A lone tryptophan sits in a helix near the end of the target, a DUF433 domain-containing protein from Cyanophyceae, and a 78-residue minibinder is modelled against it. Nothing here was measured in an experiment: structures and binding effects alike are computed predictions.

Target sequence: MTSSFNEKAEKATIARTERGLTIAGTRITLYDVMDYVTEQYPPKFIRAMLNLTDEQVNDALSYIETHRQEVEAEYQLVLKEAEELRQYYEEQNRELVEKIAKMPPPPGREAAWEKLQLQKARLRAKLEPQT

Starting binder: SLSSFISSVKSAMRRIRSRREALEAQAPLHKVVTKAVDNADDDDDDDDDDDALIELIWVFYSFLEEFRGFFSSPFAAR

Predicted starting complex, target first:
């Protein structure tokens, strides 16, 4: 009988993809992991938040620590691009919300439409705290 | 099928685990909502389409709230 402990472990657990350094078999990048590492979250929290196995998290953290300069440099470029995109979509979304606000309620749906306006007001209040 | 778009968006939103994934969801969501809003000017007025539009806008507003949460520093507030 061939034994189950002859199972070969997957050796390429971190791979470079078009998204950069990536946990093999997932869409999660090492830069996604870095979001938590820079805030000093423990591995179990990272595992839960990114829906990874313990092995995947440990492999990602080990790679980061052994390649820290490379990963950090790439992370800063990713952060810069992400902030540019965030600002762009903040404005695009604001314009779309205002376009929706100018729409007349669909006939017979006025109550549901009013609830949307309450949701919109709550969104603005959460994002603009009192001075 | 606007309803199928809404189901896809809700499923995708539940899977978002990072700032990067939240950013990647921005363009397709904005595009779908824009198209639905533009089509609302159509004279073909169907009650089911109105319900779906209202639900899509609700999902969009919910996403905007969640999206800004991903960029609130630090993550400790989540």
């Amino acid at each position: 009988m061939t034994s189950s402990f002859n199972e070969k472990a997957e050796k390429a657990t971190i791979a470079r993809t078009e998204r950069g350094l990536t946990i093999a078999g997932t869409r999660i990048t090492l830069y996604d992991v870095m979001d938590y590492v820079t805030e000093q979250y423990p591995p179990k929290f990272i595992r839960a938040m990114l829906n990874l196995t313990d092995e995947q998290v440990n492999d990602a953290l080990s790679y980061i620590e052994t390649h820290r300069q490379e990963v950090e440099a790439e992370y800063q470029l990713v952060l810069k691009e992400a902030e540019e995109l965030r600002q762009y979509y903040e404005e695009q979304n604001r314009e779309l919300v205002e376009k929706i606000a100018k729409m007349p309620p669909p006939p017979g749906r006025e109550a549901a439409w009013e609830k949307l306006q309450l949701q919109k007001a709550r969104l603005r209040a959460k994002l603009e705290p009192q001075t | 099928s606007l309803s199928s778009f809404i189901s896809s968006v809700k499923s995708a939103m539940r899977r978002i685990r990072s700032r990067r994934e939240a950013l990647e969801a921005q363009a397709p969501l904005h595009k779908v909502v824009t198209k639905a809003v533009d089509n609302a000017d159509d004279d073909d007025d169907d009650d089911d389409d109105d319900d779906a539009l209202i639900e899509l806008i609700w999902v969009f507003y919910s996403f905007l709230e969640e999206f800004r949460g991903f960029f609130s520093s630090p993550f400790a507030a989540r």

That tryptophan is target Trp113. Below, residues belong to the binder unless marked as the target's. Each candidate is made from, and compared with, the baseline, meaning the best design so far.

Q: What does p.Arg20Thr/p.Phe60Trp/p.Leu64Tyr do to the starting binder?

A: Predicted binding is greatly reduced, and no reliable complex emerges. Arg20 in helix 2 had a salt bridge to target Asp32, while Phe60 and Leu64 in helix 3 covered a patch including target Ile100 and Leu123. The three effects cannot be separated.

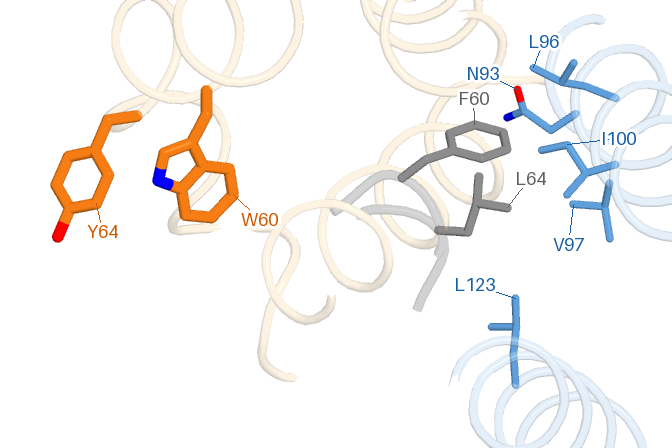
Mutations p.Phe60Trp/p.Leu64Tyr are overlaid on the earlier pose, with old side chains gray, new ones orange, and target residues including Asn93, Ile100 and Leu123 blue. Each close-up shows one of several predicted models, with close polar atoms joined by dashes; the discussion ignores those that don't recur across predictions.

Q: What about p.Arg20Met alone?

A: The predicted effect is strongly negative, leaving the binder's placement uncertain. Methionine cannot reproduce arginine's salt bridge to target Asp32 or its hydrogen bond to the target Arg27 backbone, a plausible cause.

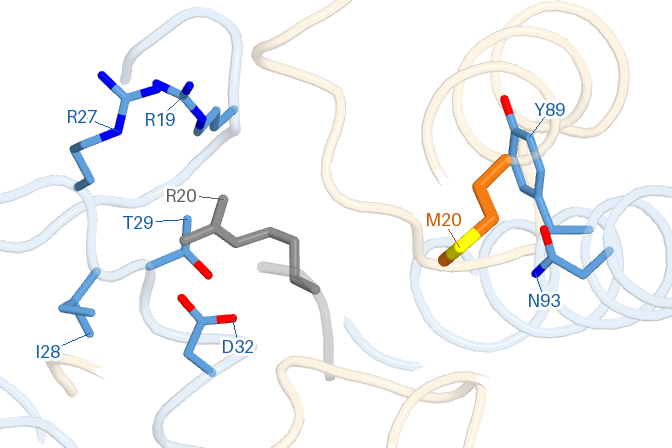
Overlaid on the earlier pose, p.Arg20Met appears with target Arg19, Arg27 and Asp32.

Q: How does p.Ile57Arg, in helix 3, fare?

A: This candidate is far less likely to bind, by the model. Isoleucine nestles against target Ile100, Trp113 and Leu116. Arginine keeps these neighbours and adds hydrogen bonds to the target backbone, but burying its charge probably costs more than they repay.

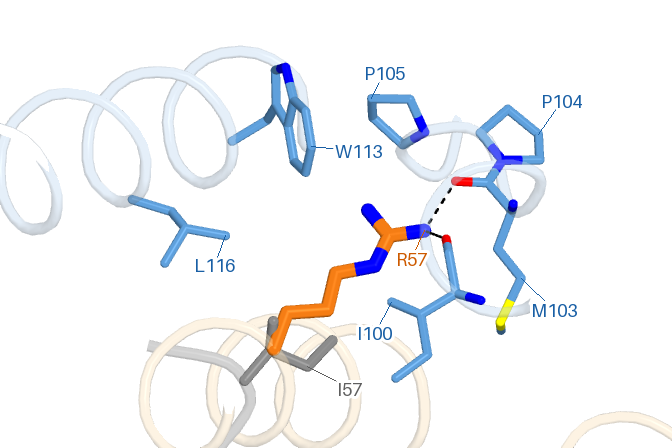
Target Ile100, Met103, Trp113 and Leu116 surround p.Ile57Arg.

Q: What happens with p.Arg78Ala, at the binder's tail?

A: Predicted binding is essentially unchanged, so the baseline stays. Neither side chain makes lasting contact with the target.

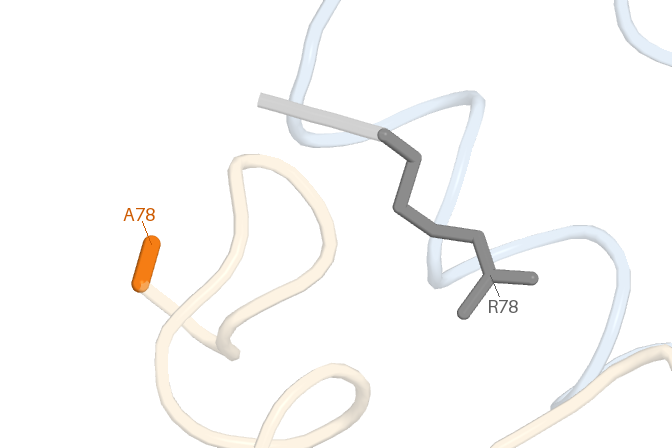
Here p.Arg78Ala appears with the old binder overlaid on the new pose and no target residue nearby.

Q: What follows from p.Glu24Gln/p.His30Met/p.Val33Ser, along helix 2?

A: Predicted binding is sharply reduced, with no dependable pose. Glu24 had paired with target Arg19, His30 had hydrogen-bonded to the target Gln92 backbone, and Val33 had touched target Leu96. Disturbing any of these could matter.

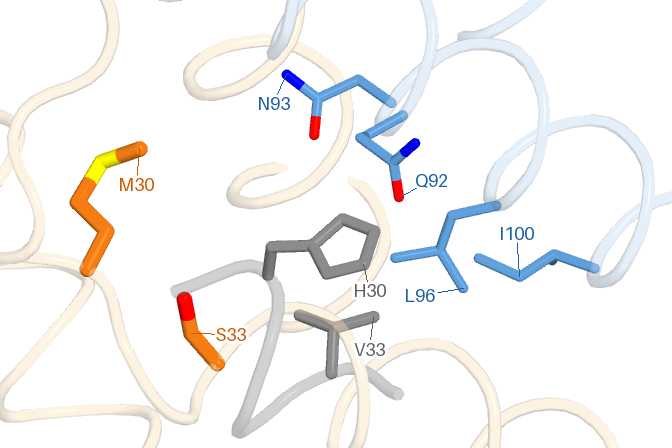
On the earlier pose, p.His30Met/p.Val33Ser faces target Gln92, Asn93 and Leu96.

Q: And p.Glu24Lys/p.Ala40Arg/p.Ile54Glu?

A: The predicted effect is negative. Lys24 loses the bridge to target Arg19, and Glu54 trades packing against target Ala112, Trp113 and Leu116 for a bridge to target Arg109. Arg40 gains contacts around target Met103 and Pro106, apparently too little to compensate.

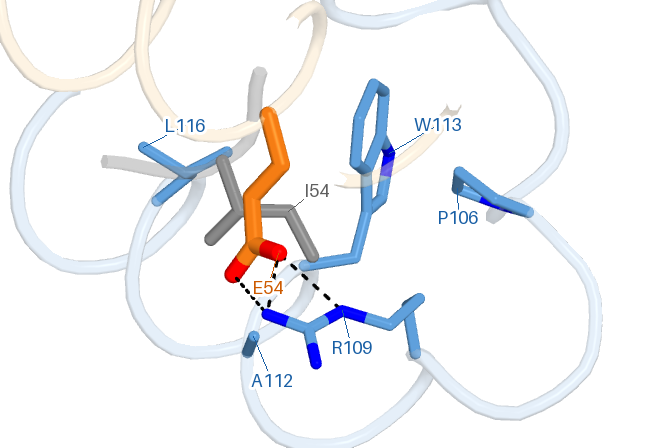
Target Arg109, Trp113 and Leu116 frame p.Ile54Glu.

Q: How does p.Leu23Trp/p.Phe67Asp/p.Ser73Tyr compare?

A: By the model, binding is much less likely. Trp23 lacks leucine's contact with target Ala82, Asp67 gives up phenylalanine's packing against target Arg86, and loop position 73 stays off the target. Poorer nonpolar fit may be responsible.

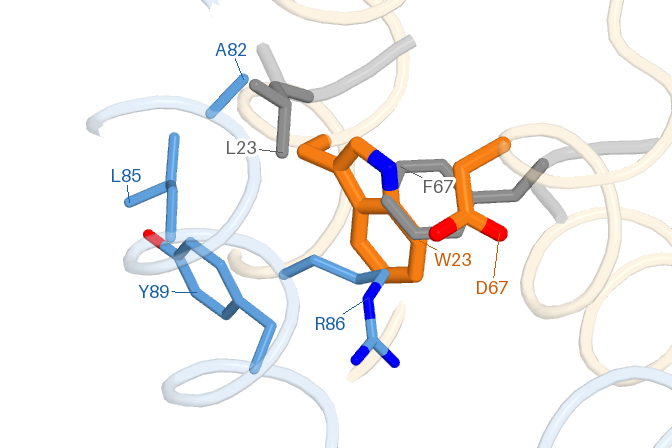
Mutations p.Leu23Trp/p.Phe67Asp appear beside target Ala82, Leu85 and Arg86.

Q: What does p.Phe75Trp do in the terminal loop?

A: It leaves predicted binding about the same. Either ring lies against target Asp35 and Tyr36, though tryptophan misses target Tyr41.

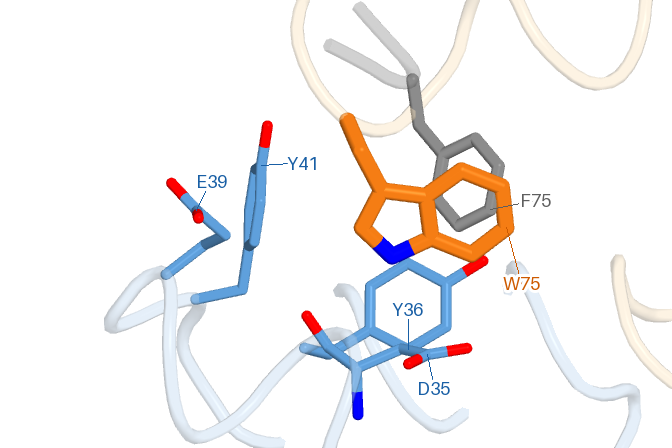
Target Asp35, Tyr36 and Tyr41 accompany p.Phe75Trp.

Q: What comes of p.Glu21Ser/p.Gln26Met/p.Tyr61Leu?

A: The predicted effect is roughly neutral. Glu21 had only grazed the target, and Met26 replaces a hydrogen bond to target Asn93 with packing. Leu61 covers less than tyrosine, touching target Lys120 and Leu123, and Arg20 loses its salt bridge. New hydrogen bonds from Arg17 and Arg20 to the target backbone may offset this.

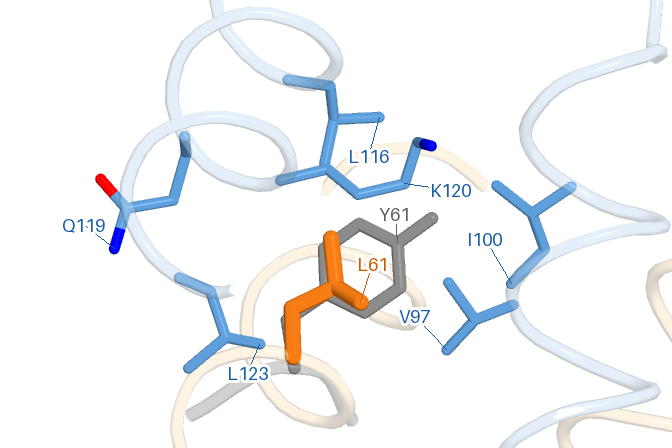
Mutation p.Tyr61Leu is shown with target Val97, Leu116, Lys120 and Leu123.

Q: What is the effect of p.Trp58Ser, in helix 3?

A: Predicted binding is improved, and this becomes the baseline. Tryptophan leaned on target Leu116 and Gln119, whereas serine hydrogen-bonds to that glutamine through both backbone and side chain. Tyr61 also reaches target Leu123. A small polar residue seems to suit the glutamine's amide better than a bulky ring.

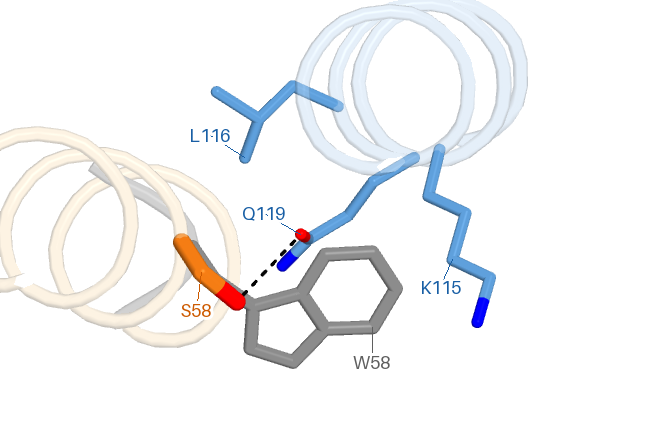
Target Lys115, Leu116 and Gln119 border p.Trp58Ser.

Q: With Ser58 in place, how does p.Ile54Thr/p.Ile57Val/p.Leu64Ile fare?

A: The predicted effect is heavily negative, and the binder cannot be placed with confidence. Both isoleucines had rested on target Trp113 and Leu116, and Leu64 on target Asn93 and Leu123. Together, even modest changes of size, shape and polarity may spoil this fit.

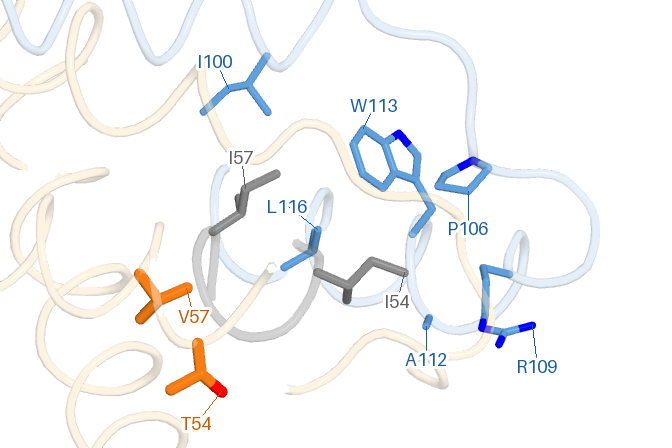
Laid onto the earlier pose, p.Ile54Thr/p.Ile57Val faces target Ile100, Trp113 and Leu116.

Q: What about p.Ser18Thr/p.Arg68Glu/p.Phe75Ala?

A: The predicted effect is positive, and all three mutations join the baseline. Thr18, in a loop, still touches target Asp32 but without serine's hydrogen bond. Ala75 meets target Tyr41, whereas Phe75 had no stable contact in the preceding baseline. Glu68 makes no lasting contact, but removes a positive charge beside target Lys126. That relief may help, though no mutation is isolated.

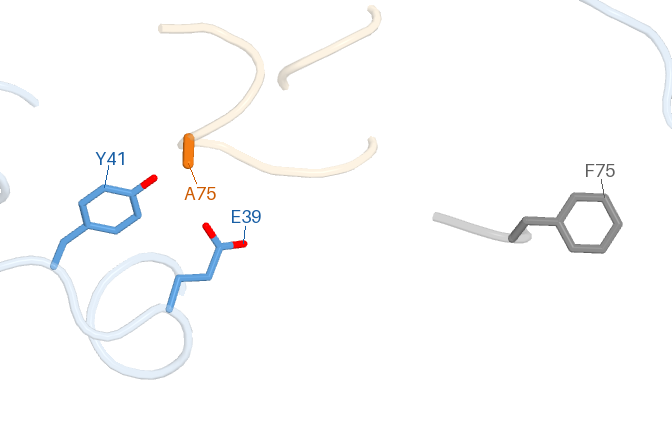
With the old binder overlaid on the new pose, p.Phe75Ala appears near target Glu39 and Tyr41.

Q: What does p.Gln26Met do by itself?

A: Predicted binding is practically unchanged. Methionine keeps the contact with target Tyr89 and adds target Asn93, while His30 loses a hydrogen bond, perhaps an even trade.

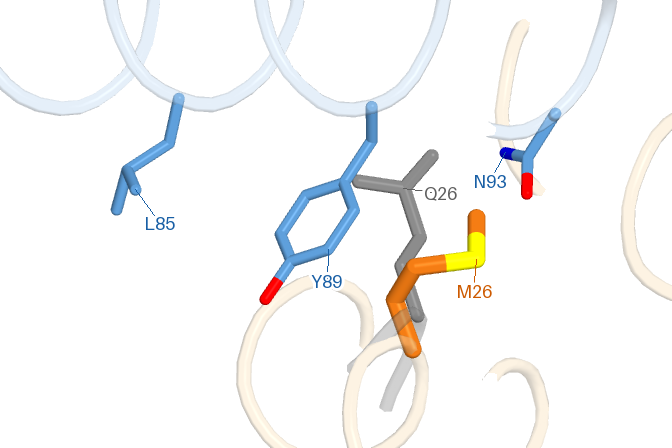
Target Leu85, Tyr89 and Asn93 flank p.Gln26Met.

Q: How does p.His30Trp/p.Ser58Tyr/p.Leu64Ser turn out?

A: It is less likely to bind, by the model. Trp30 retains only target Gln92 from histidine's broad footprint, Tyr58 exchanges the hydrogen bonds to target Gln119 for packing, and Ser64 scarcely reaches target Asn93 and Leu123. Each loss could contribute.

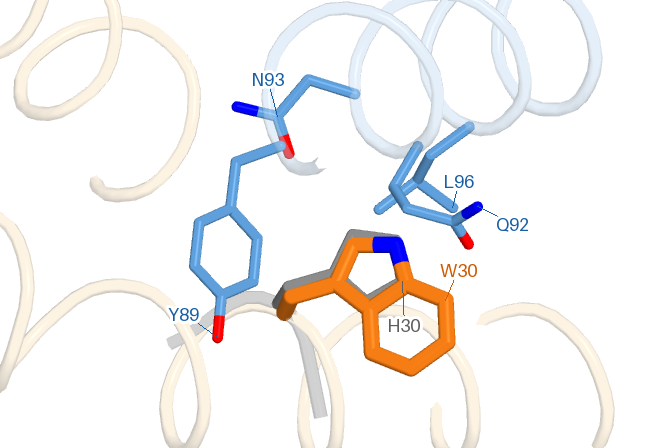
Mutation p.His30Trp appears with target Tyr89, Gln92, Asn93 and Leu96.

Q: And p.Ile57Lys?

A: Predicted binding is greatly reduced, with no trustworthy pose. As with arginine, the likely trouble is a charge in the hydrophobic patch around target Trp113.

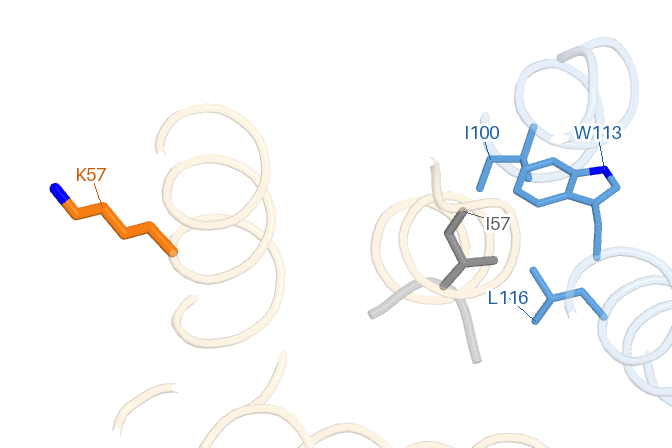
On the earlier pose, p.Ile57Lys sits among target Ile100, Trp113 and Leu116.

Q: What results from p.Asp50Val/p.Pro74Gln/p.Ala75Trp?

A: The model finds binding about equally likely. Val50 touches target Pro106, as aspartate did. Gln74 lets go of target Tyr36, while Trp75 picks up that residue and target Asp35 in place of target Tyr41.

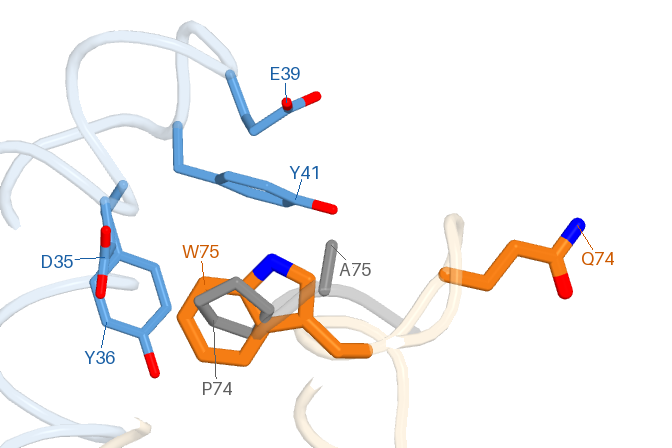
Target Asp35, Tyr36 and Tyr41 are drawn with p.Pro74Gln/p.Ala75Trp.

Q: How does helix 3 respond to p.Ile54Phe/p.Tyr61Met/p.Ser62His?

A: Predicted binding is reduced. Phe54 gains target Pro106 but leaves target Leu116. Met61 and His62 both lose contact with target Gln119, and the Ser58 backbone bond to it disappears. A looser hold on that glutamine may be part of the cost.

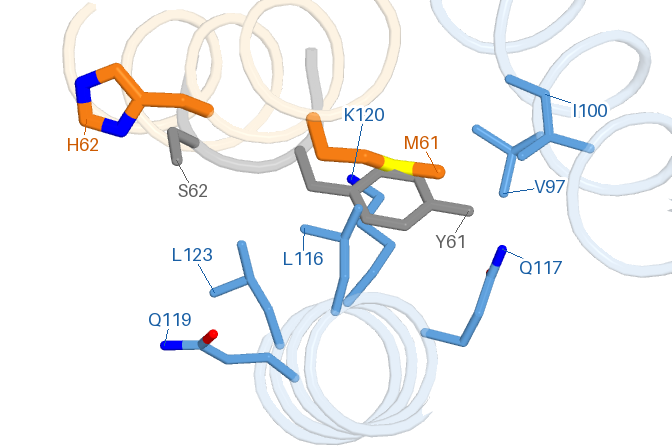
Mutations p.Tyr61Met/p.Ser62His appear near target Leu116, Gln119 and Lys120.

Q: What does the charge reversal p.Arg20Glu bring?

A: Predicted binding is about unchanged. Arginine bridged to target Asp32 while sitting close to the like-charged target Arg19, and glutamate bridges to that arginine instead. Given the result with methionine, either charge seems able to find a partner that a neutral residue lacks.

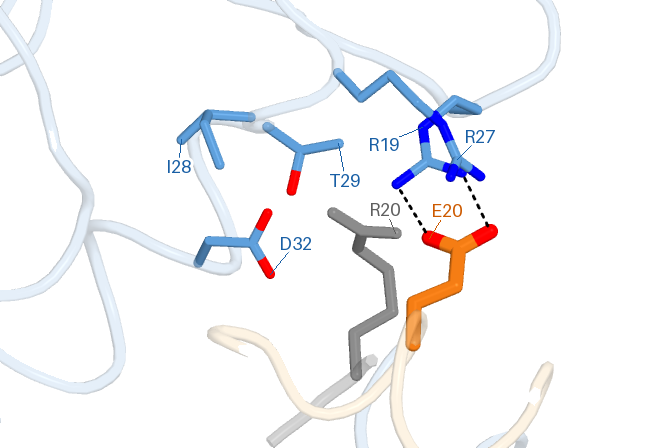
Target Arg19, Arg27 and Asp32 surround p.Arg20Glu.

Q: What about p.Arg19Phe, next door in the binder's helix 2?

A: Binding becomes far less likely, by the model, and no convincing pose is found. The binder's Arg19 had formed a salt bridge with target Asp35, which phenylalanine cannot make, probably explaining the drop.

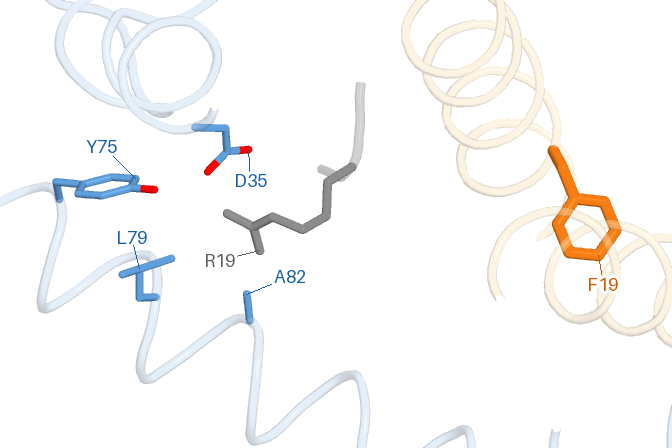
Overlaid on the earlier pose, p.Arg19Phe appears with target Asp35, Tyr75 and Leu79.

The best design by prediction carries p.Ser18Thr/p.Trp58Ser/p.Arg68Glu/p.Phe75Ala: SLSSFISSVKSAMRRIRTRREALEAQAPLHKVVTKAVDNADDDDDDDDDDDALIELISVFYSFLEEFEGFFSSPAAAR

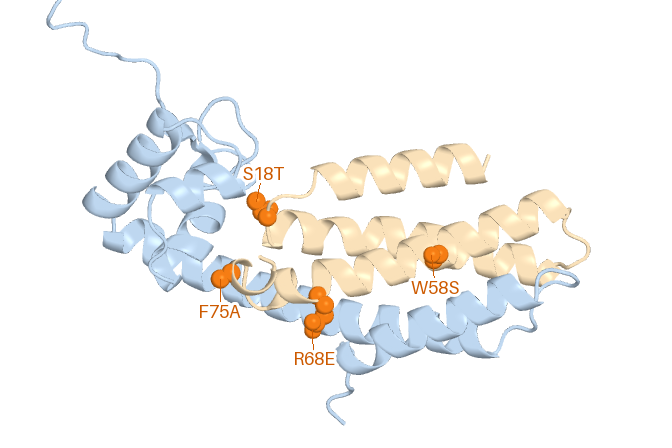
The final complex shows the target in pale blue and the binder in pale orange, with side chains changed from the start as orange spheres.

The predictions favor a hydrophobic face on helix 3, with Ile54 and Ile57 against target Trp113 and Leu116, continued by Phe60 and Leu64. Only position 57 was tested alone, and positive charge there is best avoided. Beside this face, they favor a small hydrogen-bonding residue at 58 for target Gln119 over an aromatic ring.

On helix 2, they favor salt bridges: arginine at 19 for target Asp35, and either charge at 20, with nonpolar replacements avoided at both. Combined mutations suggest, less firmly, keeping Leu23, Glu24, His30 and Phe67 and avoiding positive charge at 68 near target Lys126. Positions 26, 75 and 78 accept the substitutions tried without predicted loss.